# Designing a minibinder against a HEPN domain-containing protein

Our target is a HEPN domain-containing protein from Chromatiaceae.

Target sequence: MSPWMWLCVPARNRTVRPVWRRRSIATCCRMGSSCMADAAAAVVAAWISKAERDLASASRLLDGTPPYPDTAVYHCQQAGEKALKAYLAAHGRPIRRVHDLVLLIDTCVGLDASFSQLAEAAEILTPYGTTFRYPGAATEPHLSDALEAIDCATRILDHVRMALYG

Starting binder sequence: SNEDISEDDEEEMILAYAAIKPLMPQGMTKEDLKNVVEMLGFKSIDDLINFVSQFVHLSPEYKKIYDVLKKLAAQ

A model of the two together, with the target as the first chain:
Amino acid sequence: MSPWMWLCVPARNRTVRPVWRRRSIATCCRMGSSCMADAAAAVVAAWISKAERDLASASRLLDGTPPYPDTAVYHCQQAGEKALKAYLAAHGRPIRRVHDLVLLIDTCVGLDASFSQLAEAAEILTPYGTTFRYPGAATEPHLSDALEAIDCATRILDHVRMALYG
Amino acid sequence: SNEDISEDDEEEMILAYAAIKPLMPQGMTKEDLKNVVEMLGFKSIDDLINFVSQFVHLSPEYKKIYDVLKKLAAQ
Repeated sequence: MSPWMWLCVPARNRTVRPVWRRRSIATCCRMGSSCMADAAAAVVAAWISKAERDLASASRLLDGTPPYPDTAVYHCQQAGEKALKAYLAAHGRPIRRVHDLVLLIDTCVGLDASFSQLAEAAEILTPYGTTFRYPGAATEPHLSDALEAIDCATRILDHVRMALYG
Repeated sequence: SNEDISEDDEEEMILAYAAIKPLMPQGMTKEDLKNVVEMLGFKSIDDLINFVSQFVHLSPEYKKIYDVLKKLAAQ
């Protein structure tokens, strides 16, 4: 049994902290146990906040004139990555220095099989974390690629928010 | 892998800050530090302290966190 269990709340109240507690932790709240639940909730909220900011940035980069699809798809990958890391952190499975969304999704599937429906989105987004970051010979993404990336990142973030808060 | 400070490291420092800051007003304990190390996925207390040390000149808040962690580890 995992020593940390996180209770998700309704998605529209994302500022409400998940309170997942082992029974013994609830009785020790003034000895630092409730502070650790607050710390865990803060880490999860920080990941989600950053993921939301990345997705919003991608949208703005496409709404501008001229649009910047190369930068937008990078932020889409970042949004997906951070959303999945938030989910894993909430379930006591922190993963450092992993940028492969396929690996992150596979890890999430081990906790909740419904994440398997995001496998294709993870495959689409994974290369965007590096491929267009630097000047090079790689083909630039089209606007349609960036719109697809926004859809992929939105589906991942929505799935995670529902699983955590929903 | 040959760069110690990266965009990932900056994001991880933000997370370390988010985890530690709520613990400081109540007087962070060494047991709290052990739990933070586990929660953030670091290998040891020393691993976390060495990581945070890379950021102390970027913010007085990061310096404050580092000093607290060093003091706790010395106990």

Every structure and every change in binding we discuss is a computer prediction, not a measurement.

## 1. Leucine 23 to glutamate

Mutating the binder's leucine 23 to glutamate renders it less potent at binding the target, by prediction. Leu23, in the first helix, rests against the target's Cys35 and Met36. With glutamate, the model finds no reliable placement for the binder. A charge probably sits poorly on that nonpolar patch, and the starting design remains the current lead.

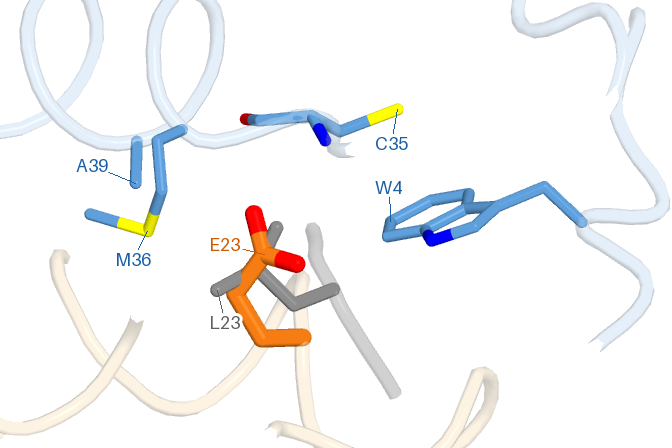
Leucine 23 to glutamate, with the old side chain gray, the new one orange, and target residues Trp4, Cys35, Met36 and Ala39 blue. These views use one predicted model apiece and draw its polar contacts as dashes; a bond that most other predictions lack is treated as absent in the text.

## 2. Aspartate 8 to glycine, aspartate 9 to alanine

Changing aspartate 8 to glycine and aspartate 9 to alanine brings no real departure in predicted affinity. Asp8 hydrogen-bonds to the target's His99, and Asp9 forms a salt bridge with its Arg97. Both links disappear, while the binder's Leu15 picks up the target's Ala46. These polar contacts seem dispensable, perhaps because water competes for them. We keep the current lead.

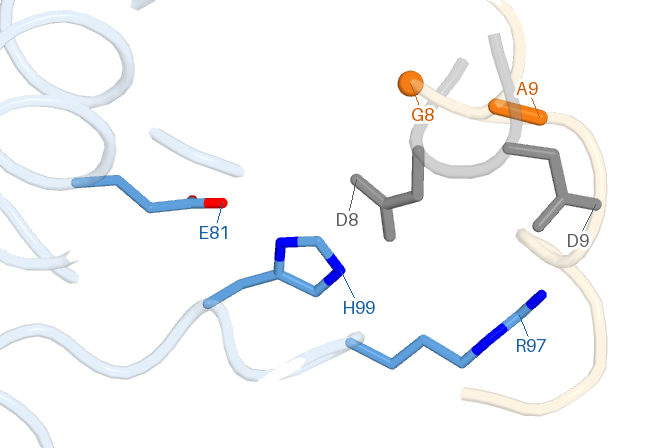
Aspartate 8 to glycine and aspartate 9 to alanine, with target residues Glu81, Arg97 and His99.

## 3. Glutamate 7 to tyrosine, leucine 15 to tyrosine

Following glutamate 7 to tyrosine and leucine 15 to tyrosine, predicted affinity turns out lower. In the current lead, Glu7 hydrogen-bonds to the target's Tyr74, and Leu15 leans on its Trp47. The variant has no dependable bound structure. Either bulky ring could be responsible, and we keep neither.

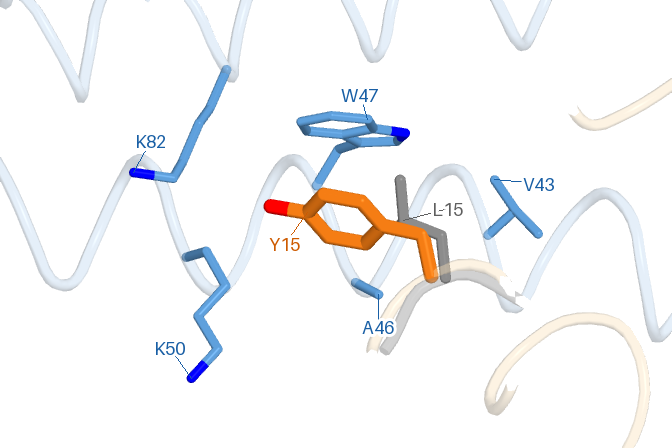
Leucine 15 to tyrosine, with target residues Val43, Ala46, Trp47, Lys50 and Lys82.

## 4. Leucine 15 to methionine

When we introduce leucine 15 to methionine, the modelled complex is far tighter. Methionine retains the contact with the target's Trp47 and also reaches Ala46, while the binder's Glu11 now nestles against the target's Lys82. A longer, unbranched, flexible side chain plausibly fits this hydrophobic surface more closely. This variant becomes the current lead.

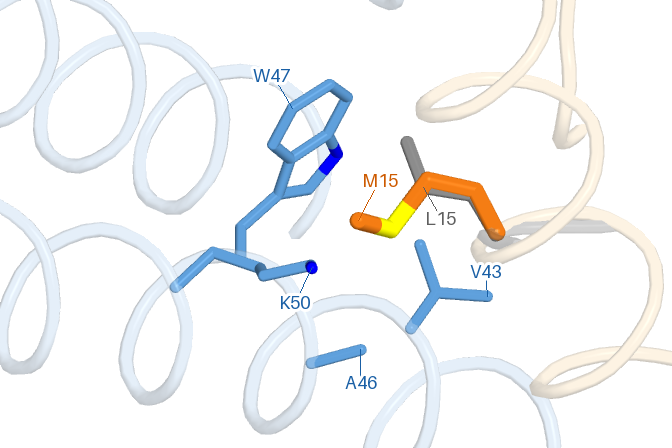
Leucine 15 to methionine, with target residues Val43, Ala46, Trp47 and Lys50.

## 5. Alanine 16 to valine

Bearing alanine 16 to valine, the binder is expected to bind with essentially unchanged strength. Although this position is next to Met15, neither side chain holds a lasting contact with the target. The binder's Leu40 settles against the target's Val43, with no evident benefit, so alanine stays.

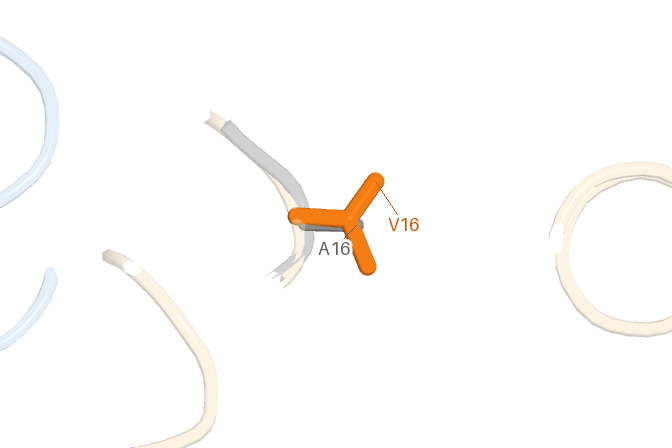
Alanine 16 to valine, with no target residue close enough to be drawn.

## 6. Methionine 15 to valine, valine 36 to tyrosine

For methionine 15 to valine together with valine 36 to tyrosine, computed binding is far weaker than the current lead's. Val15 touches the target's Val43 and Trp47 but misses Ala46. In the second helix, Val36 only grazes the target's Met36, whereas tyrosine presses against Met36 and Ala39. Elsewhere, the binder's Glu12 loses a salt bridge to Arg97, and its Ala18 leaves Ala42. Valine may be too short, or tyrosine too large. We discard both.

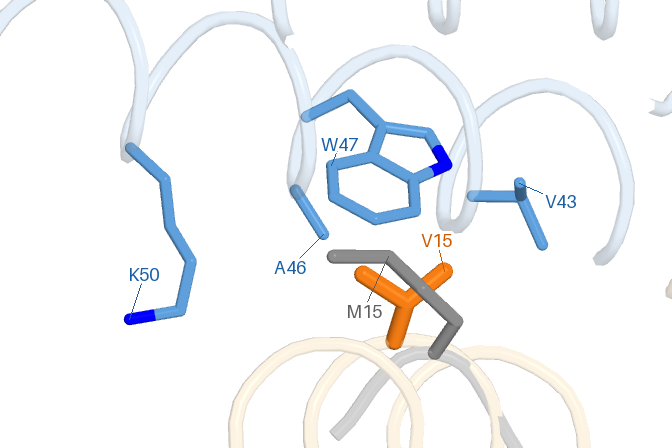
Methionine 15 to valine, with target residues Val43, Ala46, Trp47 and Lys50.

## 7. Glutamine 26 to asparagine, leucine 40 to lysine

Glutamine 26 to asparagine and leucine 40 to lysine render the binder far less potent in the prediction. Gln26 lies against the target's Cys35, and Leu40 brushes its Val43, Pro94 and Arg96. The variant cannot be docked with confidence. Lysine may be repelled by Arg96, or asparagine may fall short of Cys35. The current lead stands.

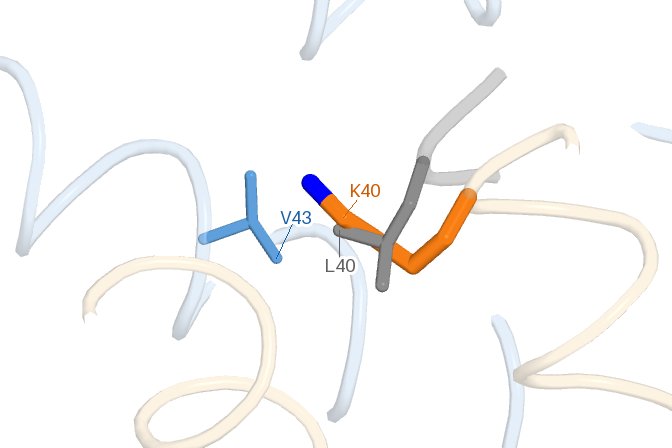
Leucine 40 to lysine, with target residue Val43.

## 8. Valine 36 to alanine

Valine 36 to alanine brings a steep decline in predicted affinity. Both residues just skim the target's Met36, and the binder's Met39 even gains contact there, so the contacts don't explain the drop. Perhaps valine's particular size helps seat the second helix. We keep it.

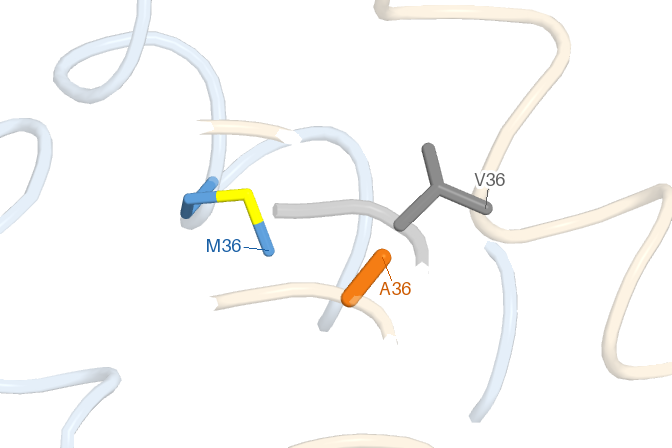
Valine 36 to alanine, with target residue Met36.

## 9. Aspartate 47 to glutamate, leucine 58 to lysine

After aspartate 47 to glutamate and leucine 58 to lysine, predicted affinity turns out higher. Both are in the third helix. Asp47 hardly reaches the target's Arg96, but glutamate, one methylene longer, forms a salt bridge with it. Position 58 has no stable target contact either way. The bridge is the likelier explanation, though neither mutation is tested alone. Both join the current lead.

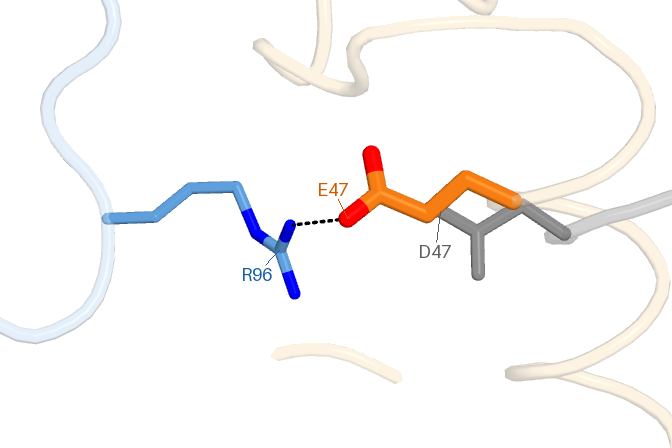
Aspartate 47 to glutamate, with target residue Arg96.

## 10. Glutamate 11 to tryptophan, glycine 41 to glutamine

With glutamate 11 to tryptophan and glycine 41 to glutamine, the modelled complex is much weaker. Tryptophan lies against the target's Lys50 and Lys82 but cannot make glutamate's salt bridge to Lys82. In the binder's loop, Gly41 has only slight contact with the target's Pro94 and Arg96, while glutamine meets both and adds a backbone hydrogen bond to Arg96. However, the binder shifts, and its Glu47 bridge breaks. The new contacts apparently fail to compensate, so we keep neither mutation.

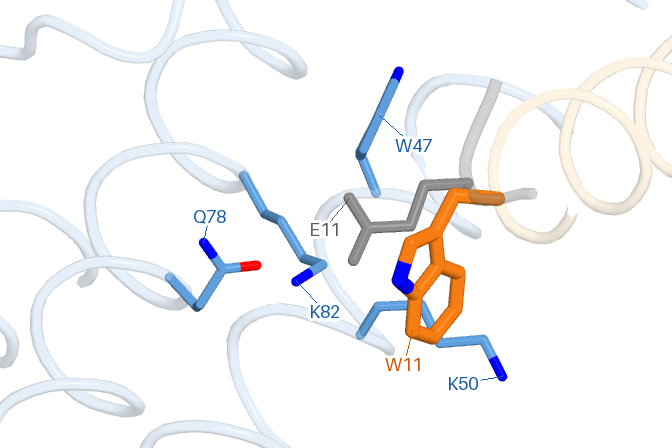
Glutamate 11 to tryptophan, with target residues Trp47, Lys50, Gln78 and Lys82.

## 11. Phenylalanine 42 to glutamate

Carrying phenylalanine 42 to glutamate, the binder is predicted to bind far less strongly. This loop residue lies against the target's Arg96. Glutamate forms a salt bridge there, but the binder's Glu47 loses its own. We seem to swap one bridge for another while giving up an aromatic ring, a good partner for arginine's flat, charged end. Phe42 stays.

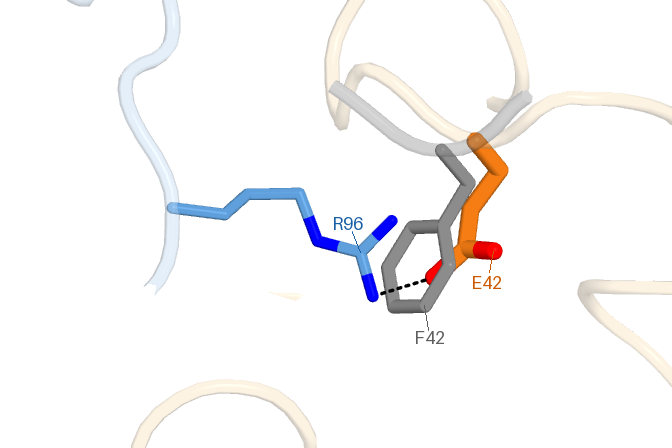
Phenylalanine 42 to glutamate, with target residue Arg96.

## 12. Glutamate 11 to arginine, methionine 15 to aspartate

For glutamate 11 to arginine with methionine 15 to aspartate, computed binding falls far below the current lead's. No trustworthy complex emerges. Arginine would put a positive charge where Glu11 pairs with the target's Lys82, and aspartate would put a negative one on its Val43, Ala46 and Trp47. Either could be costly, and we drop both.

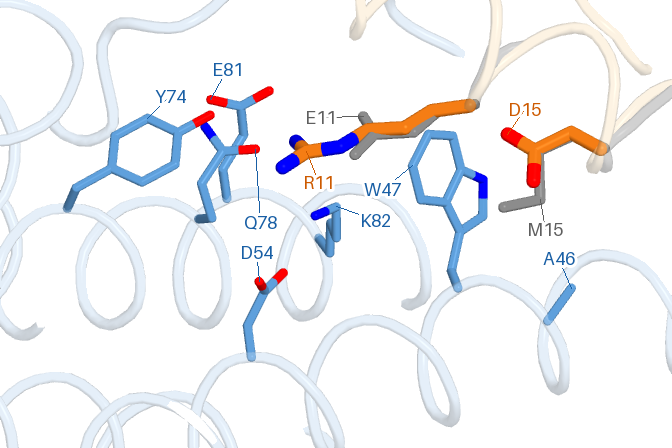
Glutamate 11 to arginine and methionine 15 to aspartate, laid onto the earlier design's pose, with target residues including Ala46, Trp47, Glu81 and Lys82.

## 13. Glutamate 12 to lysine, phenylalanine 51 to glutamate

Glutamate 12 to lysine and phenylalanine 51 to glutamate leave the binder far less potent, as modelled. Glu12 bridges the target's Arg96 and Arg97, while Phe51 only grazes Arg97. The variant's position on the target is uncertain. Lysine probably repels the arginines, though losing Phe51 might also unsettle the binder's fold. The current lead holds.

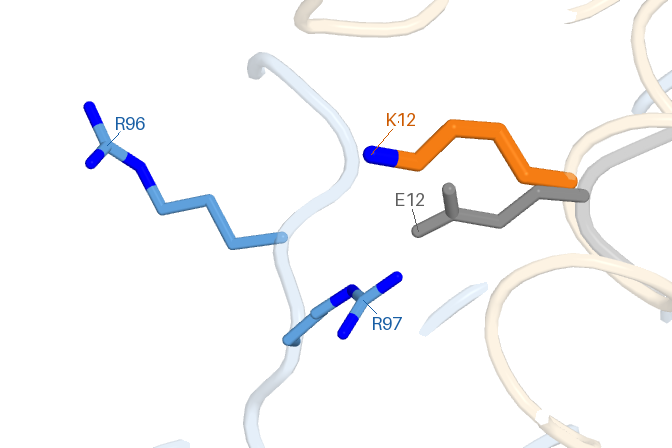
Glutamate 12 to lysine, with target residues Arg96 and Arg97.

## 14. Alanine 18 to asparagine, leucine 23 to glutamine

Alanine 18 to asparagine and leucine 23 to glutamine bring a sharp decline in expected affinity. Ala18 fits against the target's Ala42 and Val43, and asparagine retains only Ala42. Leu23 covers the target's Cys35, Met36 and Ala39, and glutamine loses Met36. Polar side chains seem ill suited to these surfaces, echoing glutamate at position 23. Neither is kept.

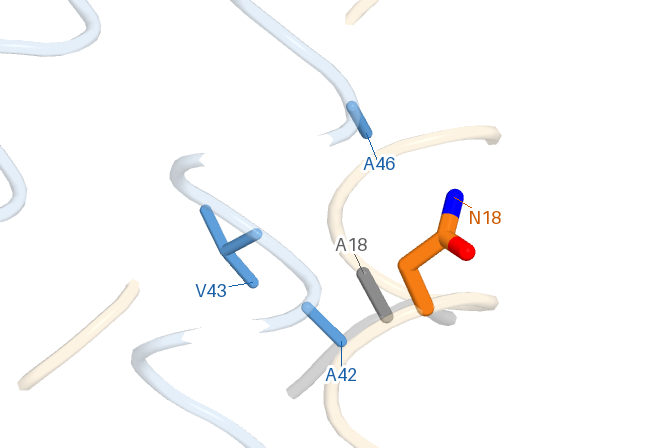
Alanine 18 to asparagine, with target residues Ala42, Val43 and Ala46.

## 15. Glycine 27 to tryptophan

Following glycine 27 to tryptophan, predicted affinity turns out far lower. Neither residue makes a persistent target contact, and the binder's Met15 slipping off the target's Val43 explains little. This loop may need a backbone shape that glycine adopts most easily, so glycine stays.

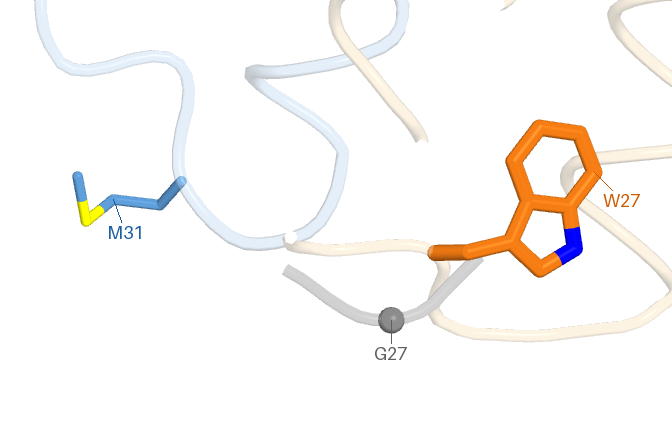
Glycine 27 to tryptophan, with target residue Met31.

## 16. Tyrosine 17 to glutamate, glutamine 54 to lysine

When we introduce tyrosine 17 to glutamate and glutamine 54 to lysine, the modelled complex is tighter. Neither position steadily touches the target, before or after. The binder's Glu12 gains packing with Arg97, and its Asp8 escapes the like charge of Glu81, but Glu11 loses packing with Lys82 and Met15 with Val43. Any benefit looks indirect, and we cannot assign it to one mutation. Both are carried forward.

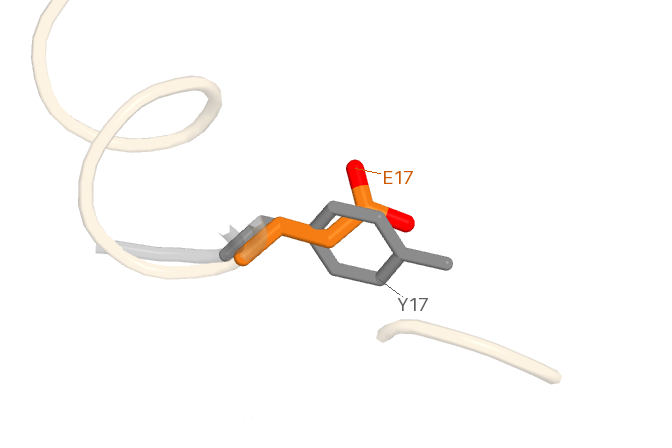
Tyrosine 17 to glutamate, with no target residue close enough to be drawn.

## What this target wants

That variant is our best overall, with a confidently modelled interface and far stronger predicted binding than the start. It carries Met15, Glu17, Glu47, Lys54 and Lys58.

Final binder sequence: SNEDISEDDEEEMIMAEAAIKPLMPQGMTKEDLKNVVEMLGFKSIDELINFVSKFVHKSPEYKKIYDVLKKLAAQ

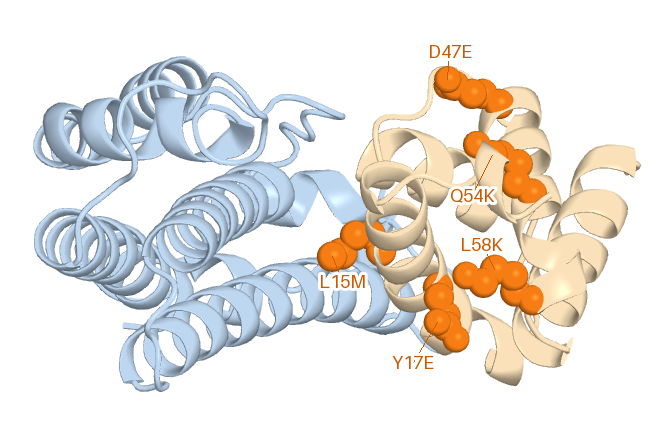
The final complex, with the target pale blue, the binder pale orange, and side chains that differ from the start as orange spheres.

The predictions favor nonpolar side chains that fit the target's helical surface. The clearest case is methionine at binder position 15, against the target's Ala46 and Trp47. Small Ala18 faces the target's Ala42 and Val43, and Leu23 covers its Cys35, Met36 and Ala39.

Around the target's Arg96 and Arg97, they favor glutamates at binder positions 12 and 47, alongside an aromatic ring at 42. The binder's Asp8 and Asp9 appear less important. Both variants that replace Glu11 fare badly, but each has a second mutation, and the final model lacks its bridge to Lys82.

The predictions argue against polar or charged groups on the hydrophobic patches and, more tentatively, positive charges near the arginines. They also favor leaving the binder's Gly27 and Val36 alone, even though those residues have little or no contact with the target.